Student: The target is a polyisoprenoid-binding protein from Burkholderiales. What is the site like?

Tutor: It spans strands, loops and helices, mixing hydrophobic side chains with polar and acidic ones. The structures and binding effects here are computed rather than measured, and may be mistaken.

Student: Here is the target: MTKLFASLLFTAALLPAQAATLQPEKSDVTFTFKQMGVPVDGKFKKFEAQLDFDAKKPEAGKIAFTVDLGSVSLGDPSFDKELAGATWFDTKRNGKATFVSTGIKATGPGKYDVAGKLTIKGAARDLVVPITVAGGVASGSVPIKRLDFKIGDGEWADTSIVANDVTVKFKLAFAGL

And the starting design, a helical minibinder: SPERRRIAKELIKALNMLFFAALIYVFKVYKALLAHHHHHSSSSERRRLRRERKELVERLKRLKRAFLDAILRMAQ

In silico complex, binder last:
Amino acid sequence: MTKLFASLLFTAALLPAQAATLQPEKSDVTFTFKQMGVPVDGKFKKFEAQLDFDAKKPEAGKIAFTVDLGSVSLGDPSFDKELAGATWFDTKRNGKATFVSTGIKATGPGKYDVAGKLTIKGAARDLVVPITVAGGVASGSVPIKRLDFKIGDGEWADTSIVANDVTVKFKLAFAGL
Amino acid sequence: SPERRRIAKELIKALNMLFFAALIYVFKVYKALLAHHHHHSSSSERRRLRRERKELVERLKRLKRAFLDAILRMAQ
């Protein structure tokens, strides 16, 4: 009697997790900084997000967000090249900024505080990001201190030339959220 | 006037980006000049170059403020 290779082929039929899928064409990641007191707006053209989130169990959720720093734009190729350079983002050695959540807490209807770690240019900082989730869009605004990450070093560290505070705004649209 | 305010906002953006480009150029030029004089025998020249850079940056800041003030007066 031959023993058949028909070992138990019962792979449990895993129900597909309904993971939210980022819709980049409906999403936006922007920033504003002040140069000698005048606001300058920029954006990142390429970013990814992984969202495992259930509003019924927000504390069990996980968020990972990645920005391609080489996709930075001020709307002018010469300034875009400058920001990608060693003084600013140094994208040849540090191509991505990452935010990885460490905890999520509901703070009201459709409102959450996302604790996590932001890493840019090899420097990491813990922060809490308030988000609003409405209509399949996760949005928020977070202040960043650029010098904590050595963005604009040397002579550019003079905050009277470029302010330390940078406001980052995001609108991340997800199919399935 | 609404039209003047609209023009002023465009001029302020252009002015700001012009001065940003000027500072980028100044810092790149002086970085190259300072690298040329990195030997010990050039220490007094490096100090002079750093003073010149600082003075030029301060002059650029003052000039930018003067243009900004003129644009804002025009917008009234």

The binder's Ala21 touches the target's Phe79, and its Arg53 forms a salt bridge with the target's Glu155. With valine in place of Ala21 and glutamine in place of Arg53, do we lose affinity?

Tutor: Yes, predicted affinity falls, so the start remains the working design. Val21 still meets Phe79, while Gln53 only grazes Glu155. Valine's branched bulk may shift the helix, but the edits' effects cannot be separated.

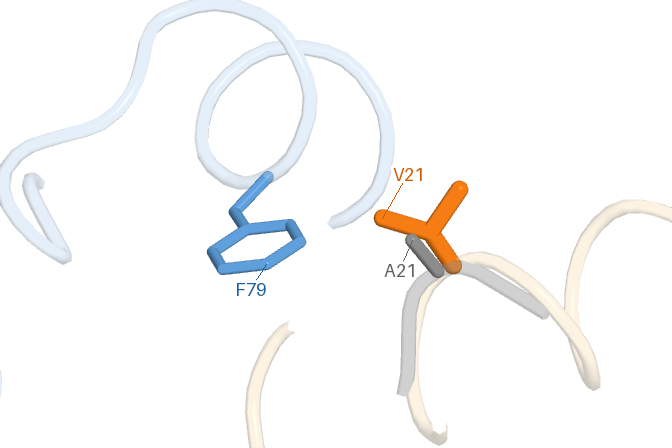
Valine in place of Ala21 near the target's Phe79, with the old side chain gray, the new one orange and target residues blue. Here and below, any dashes link polar atoms that lie close in one sampled model; only those that persist from model to model count as bonds in the text.

Student: On the binder's first helix, Phe20 contacts the target's Phe33, Gln35, Phe79, Trp88 and Trp156, and Phe27 meets the target's Glu155, Trp156 and Ile161. Does histidine in place of Phe20, with tyrosine in place of Phe27, improve binding?

Tutor: No, a large predicted regression. The mutant has no reliable pose, so there are no contacts to interpret. Histidine may be too polar for that aromatic cluster.

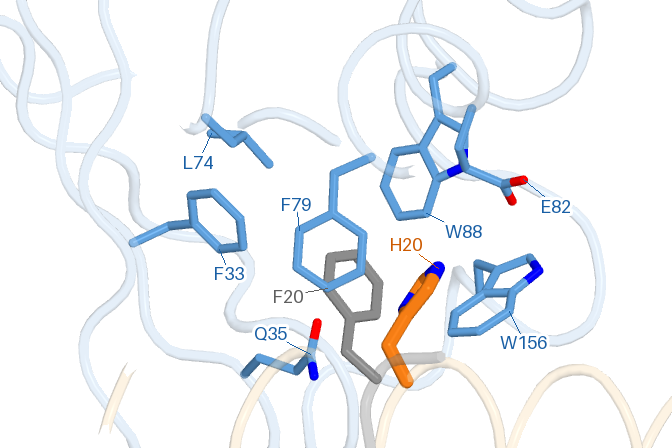
Histidine in place of Phe20, with the target's Phe79, Trp88 and Trp156.

Student: The binder's Lys13 has no stable contact, while Lys64, on its second helix, touches the target's Met36 and hydrogen-bonds to the backbone of neighboring Gln35. With phenylalanine in place of each lysine, is binding tightened or loosened?

Tutor: Tightened, by the look of the prediction, and this becomes the working design. Phe64 lies against Met36 without the hydrogen bond, and Phe13 finds no steady partner. The binder's Asn16 gains a backbone hydrogen bond to Gln35, which its Phe19 now touches too. A ring plausibly suits the greasy methionine, though either edit could contribute.

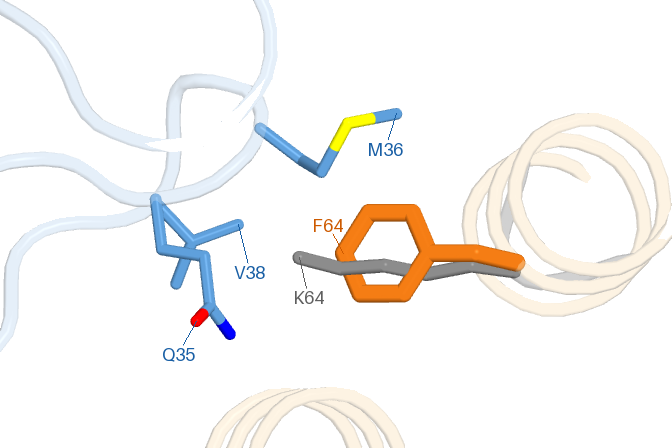
Phenylalanine in place of Lys64, with the target's Gln35, Met36 and Val38.

Student: The binder's Arg53 pairs with Glu155. Its Lys61 forms a salt bridge with the target's Asp158, hydrogen-bonds to Ser160 and touches Met36 and Ile161. With threonine in place of Arg53 and glutamine in place of Lys61, do we lose affinity?

Tutor: No, predicted affinity is about the same, and the working design stands. Both salt bridges go, but Gln61 keeps Met36 and hydrogen-bonds to Ser160's side chain and backbone. The binder's Tyr30 and Lys31 also reach the target's Glu155 and Thr87, respectively. Perhaps these contacts compensate, or the bridges add little.

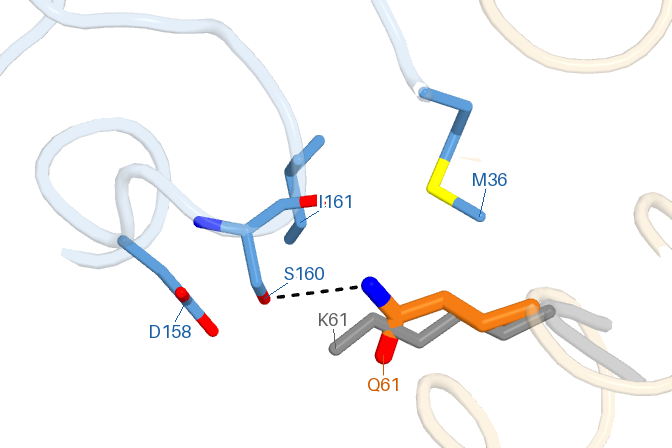
Glutamine in place of Lys61, with the target's Met36, Asp158, Ser160 and Ile161.

Student: The binder's Met17 touches the target's Val40 and Phe79, and Ile24 touches the target's Phe79, Glu82 and Trp156. Is isoleucine in place of Met17, with tyrosine in place of Ile24, an improvement?

Tutor: No, a predicted regression. Ile17 keeps only Phe79, Tyr24 keeps only Glu82, and the binder's Asn16 loses packing against the target's Gln35 and Val38. Tyrosine may be too large to settle beside the aromatics.

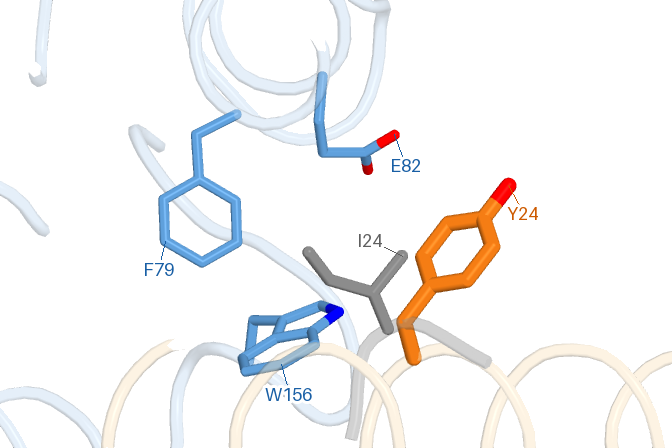
Tyrosine in place of Ile24, with the target's Phe79, Glu82 and Trp156.

Student: The binder's Phe19 rests on the target's Gln35 and Met36, and Arg53 still pairs with Glu155. With glutamine in place of Phe19 and proline in place of Arg53, is binding tightened or loosened?

Tutor: Greatly loosened, in the prediction. Gln19 keeps both neighbors, while Pro53 has no lasting contact. Proline may disrupt the second helix, and glutamine offers less hydrophobic surface than a ring.

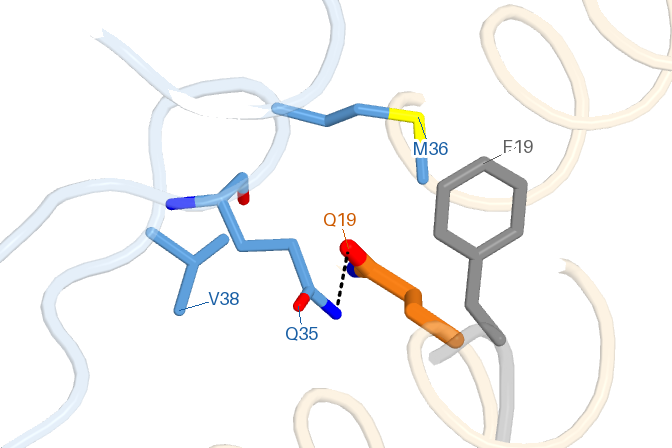
Glutamine in place of Phe19, with the target's Gln35, Met36 and Val38.

Student: The binder's Phe20 now contacts the target's Gln35, Phe79, Trp88 and Trp156, and Phe27 meets Glu155 and Trp156. With leucine in place of both, do we lose affinity?

Tutor: Yes, predicted affinity falls sharply. Leu27 retains its partners, but Leu20 misses Trp88, and the binder's Asn16 loses its backbone hydrogen bond. Hydrophobicity alone seems insufficient; one or both positions may need a broad, flat ring.

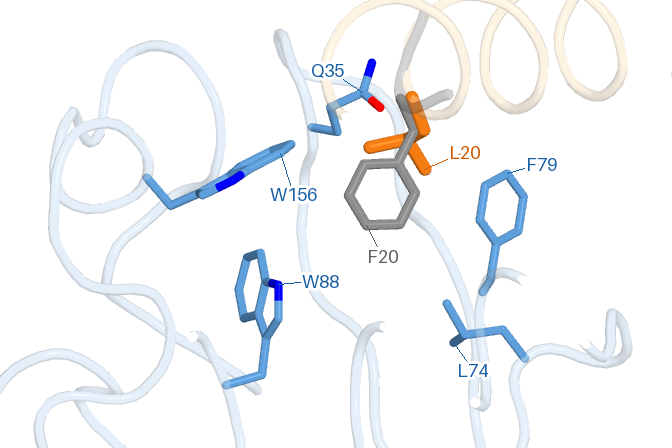
Leucine in place of Phe20, with the target's Phe79, Trp88 and Trp156.

Student: The binder's Ile12 touches the target's Val38, and Phe20 sits in that aromatic cluster. Does phenylalanine in place of Ile12, with tyrosine in place of Phe20, improve binding?

Tutor: No, a large computed regression. Phe12 has no steady contact, while Tyr20 keeps the cluster, adds the target's Glu82 and hydrogen-bonds to Trp88. Burying a hydroxyl may cost more than that bond repays, or losing Val38 may matter.

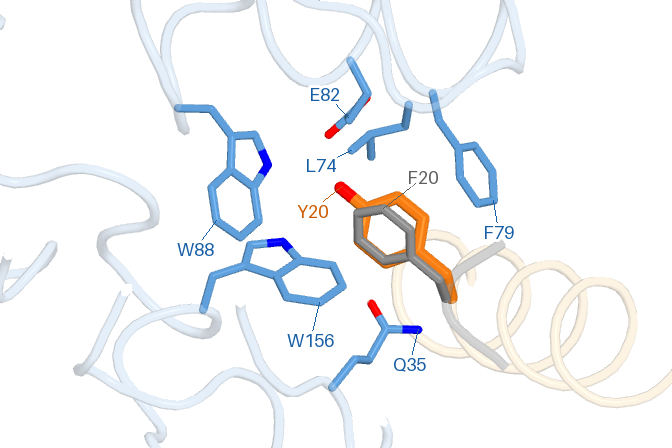
Tyrosine in place of Phe20, with the target's Phe79, Glu82, Trp88 and Trp156.

Student: The binder's Asn16 hydrogen-bonds to the target's Gln35 and touches Val38, while the binder's Arg65 leans on Met36. With valine in place of Asn16 and asparagine in place of Arg65, is binding tightened or loosened?

Tutor: Seemingly neither, as modelled, so neither edit is kept. Val16 sits against Gln35 and Val38 without hydrogen bonds, and Asn65 hardly reaches Met36. Nonpolar contact may offset the lost bonds.

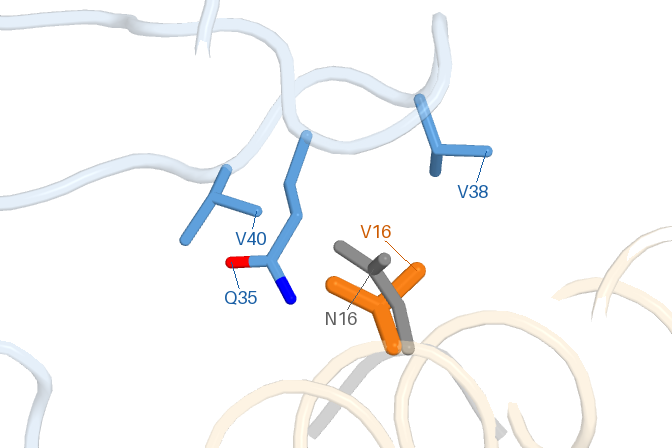
Valine in place of Asn16, with the target's Gln35, Val38 and Val40.

Student: So Asn16 retains those bonds, and Ile24 still meets the target's Phe79, Glu82 and Trp156. With glutamine in place of Asn16 and threonine in place of Ile24, do we lose affinity?

Tutor: No, we are predicted to gain it, and both edits enter the working design. Gln16 keeps the Gln35 bonds, adds one to the backbone of the target's Val38 and reaches Val40. Thr24 touches only Glu82. The binder's Phe13 and Met17 gain the target's Gly75 and Asp76, respectively, while Ile12 leaves Val38. Glutamine's extra reach probably suits this strand, although threonine may share the credit.

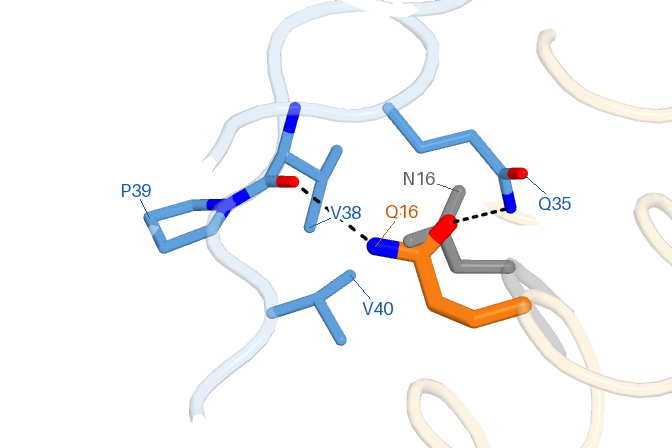
Glutamine in place of Asn16, with the target's Gln35, Val38, Pro39 and Val40.

Student: The binder's Phe19 covers the target's Gln35 and Met36, and Phe64 now covers Met36 and Val38. Is valine in place of Phe19, with isoleucine in place of Phe64, an improvement?

Tutor: No, predicted binding is far worse. Val19 keeps only Gln35, Ile64 keeps only Met36, and the binder's Gln16 loses a hydrogen bond to Gln35. Smaller, branched side chains probably cannot span this surface as rings do.

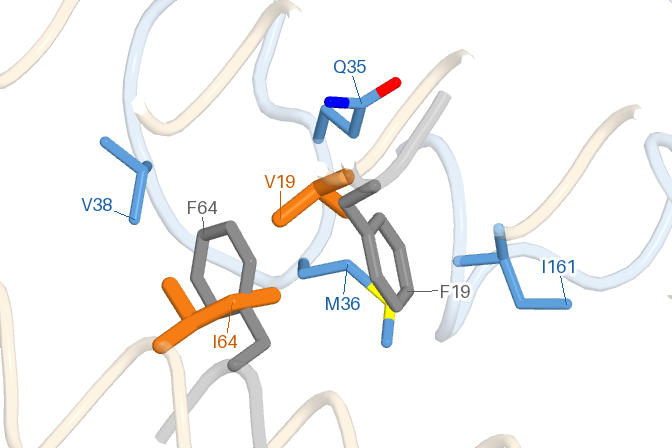
Valine in place of Phe19 and isoleucine in place of Phe64, with the target's Gln35, Met36 and Val38.

Student: The binder's Met17 touches the target's Asp76 and Phe79, and Phe20 now touches Phe79, Glu82, Trp88 and Trp156. With histidine in place of Met17 and glutamate in place of Phe20, is binding tightened or loosened?

Tutor: Much loosened, by the look of the model. His17 keeps Phe79 and hydrogen-bonds to the target's Ser78, but Glu20 loses both tryptophans and sits near Glu82. Lost aromatic packing and repulsion between negative charges are likely causes.

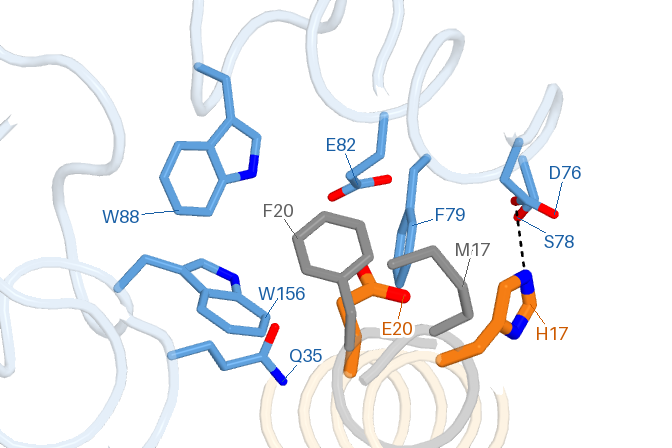
Glutamate in place of Phe20 and histidine in place of Met17, with the target's Ser78, Phe79 and Glu82.

Student: Phe19 lies on the target's Gln35 and Met36, and Thr24 on its Glu82. With glutamate in place of Phe19 and valine in place of Thr24, do we lose affinity?

Tutor: Yes, computed affinity drops steeply. Val24 adds the target's Trp156, but Glu19 keeps only Met36, and the binder's Gln16 loses a Gln35 hydrogen bond and its Val40 contact. A charge probably makes a poor substitute for the ring beside methionine.

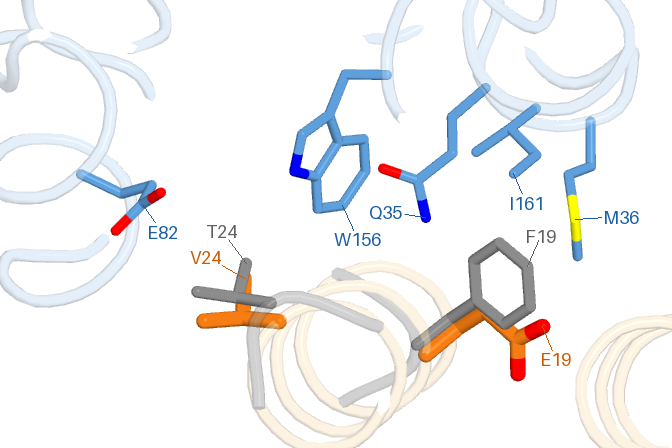
Glutamate in place of Phe19 and valine in place of Thr24, with the target's Gln35, Met36, Glu82 and Trp156.

Student: The binder's Leu23 touches the target's Trp156 and Ile161, and Lys61 engages Met36, Asp158, Ser160 and Ile161. Does phenylalanine in place of Leu23, with alanine in place of Lys61, improve binding?

Tutor: No, a predicted regression. Phe23 adds Met36, but Ala61 merely brushes that residue and loses the rest, and the binder's Phe19 comes away from Gln35 and Met36. The new ring may displace Phe19, and alanine cannot supply lysine's polar bonds.

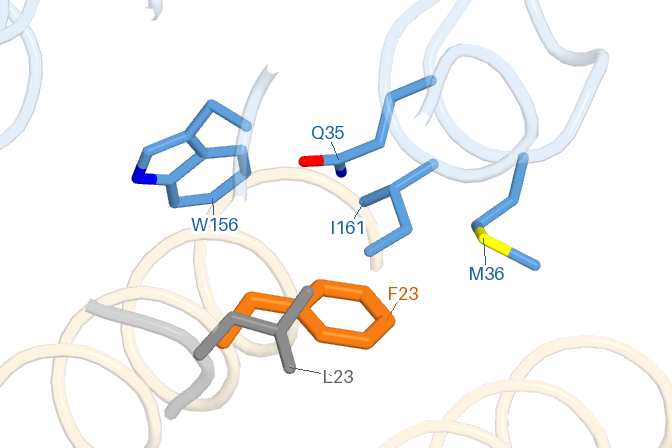
Phenylalanine in place of Leu23, with the target's Met36, Trp156 and Ile161.

Student: The binder's Phe13 now lies along the target's Leu74, Gly75 and Asp76, with Leu23 still on Trp156 and Ile161. With tryptophan in place of Phe13 and methionine in place of Leu23, is binding tightened or loosened?

Tutor: Seemingly neither, in the prediction, so the working design stays. Trp13 keeps Gly75 and Asp76, and Met23 keeps both of leucine's partners. These positions appear to tolerate similar side chains.

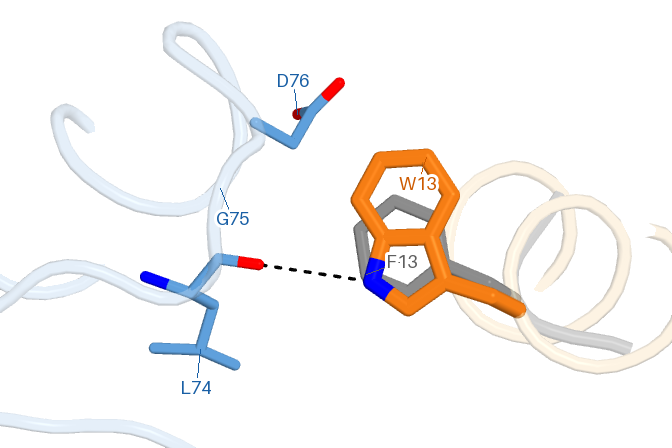
Tryptophan in place of Phe13, with the target's Leu74, Gly75 and Asp76.

Student: Which design comes out best?

Tutor: The one with phenylalanine in place of Lys13 and Lys64, glutamine in place of Asn16 and threonine in place of Ile24. It is predicted to bind far better than the start, with a confidently modelled interface.

Its sequence is: SPERRRIAKELIFALQMLFFAALTYVFKVYKALLAHHHHHSSSSERRRLRRERKELVERLKRLFRAFLDAILRMAQ

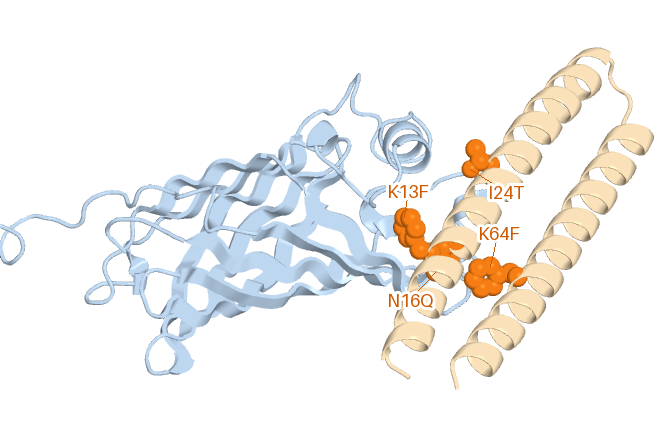
The final complex, with the target pale blue, the binder pale orange and side chains that differ from the start as orange spheres.

Student: What does this target want from a binder?

Tutor: Since the edits come in pairs, individual preferences are inferred. The predictions favor phenylalanine at binder position 20, against the target's Phe79, Trp88 and Trp156, and at 27, beside Trp156. They also favor phenylalanines at 19 and 64 around the target's Met36, and glutamine at 16 bonding to the strand, together with a small threonine at 24.

There is more freedom elsewhere on the binder: phenylalanine or tryptophan at 13, leucine or methionine at 23, and lysine or glutamine at 61 to reach the target's Ser160. The salt bridges from 53 and 61 appear replaceable. The predictions disfavor smaller, polar or acidic replacements at 19 and 20, including even tyrosine at 20, and suggest avoiding bulky rings at 12, 23 and 24, and proline within the second helix.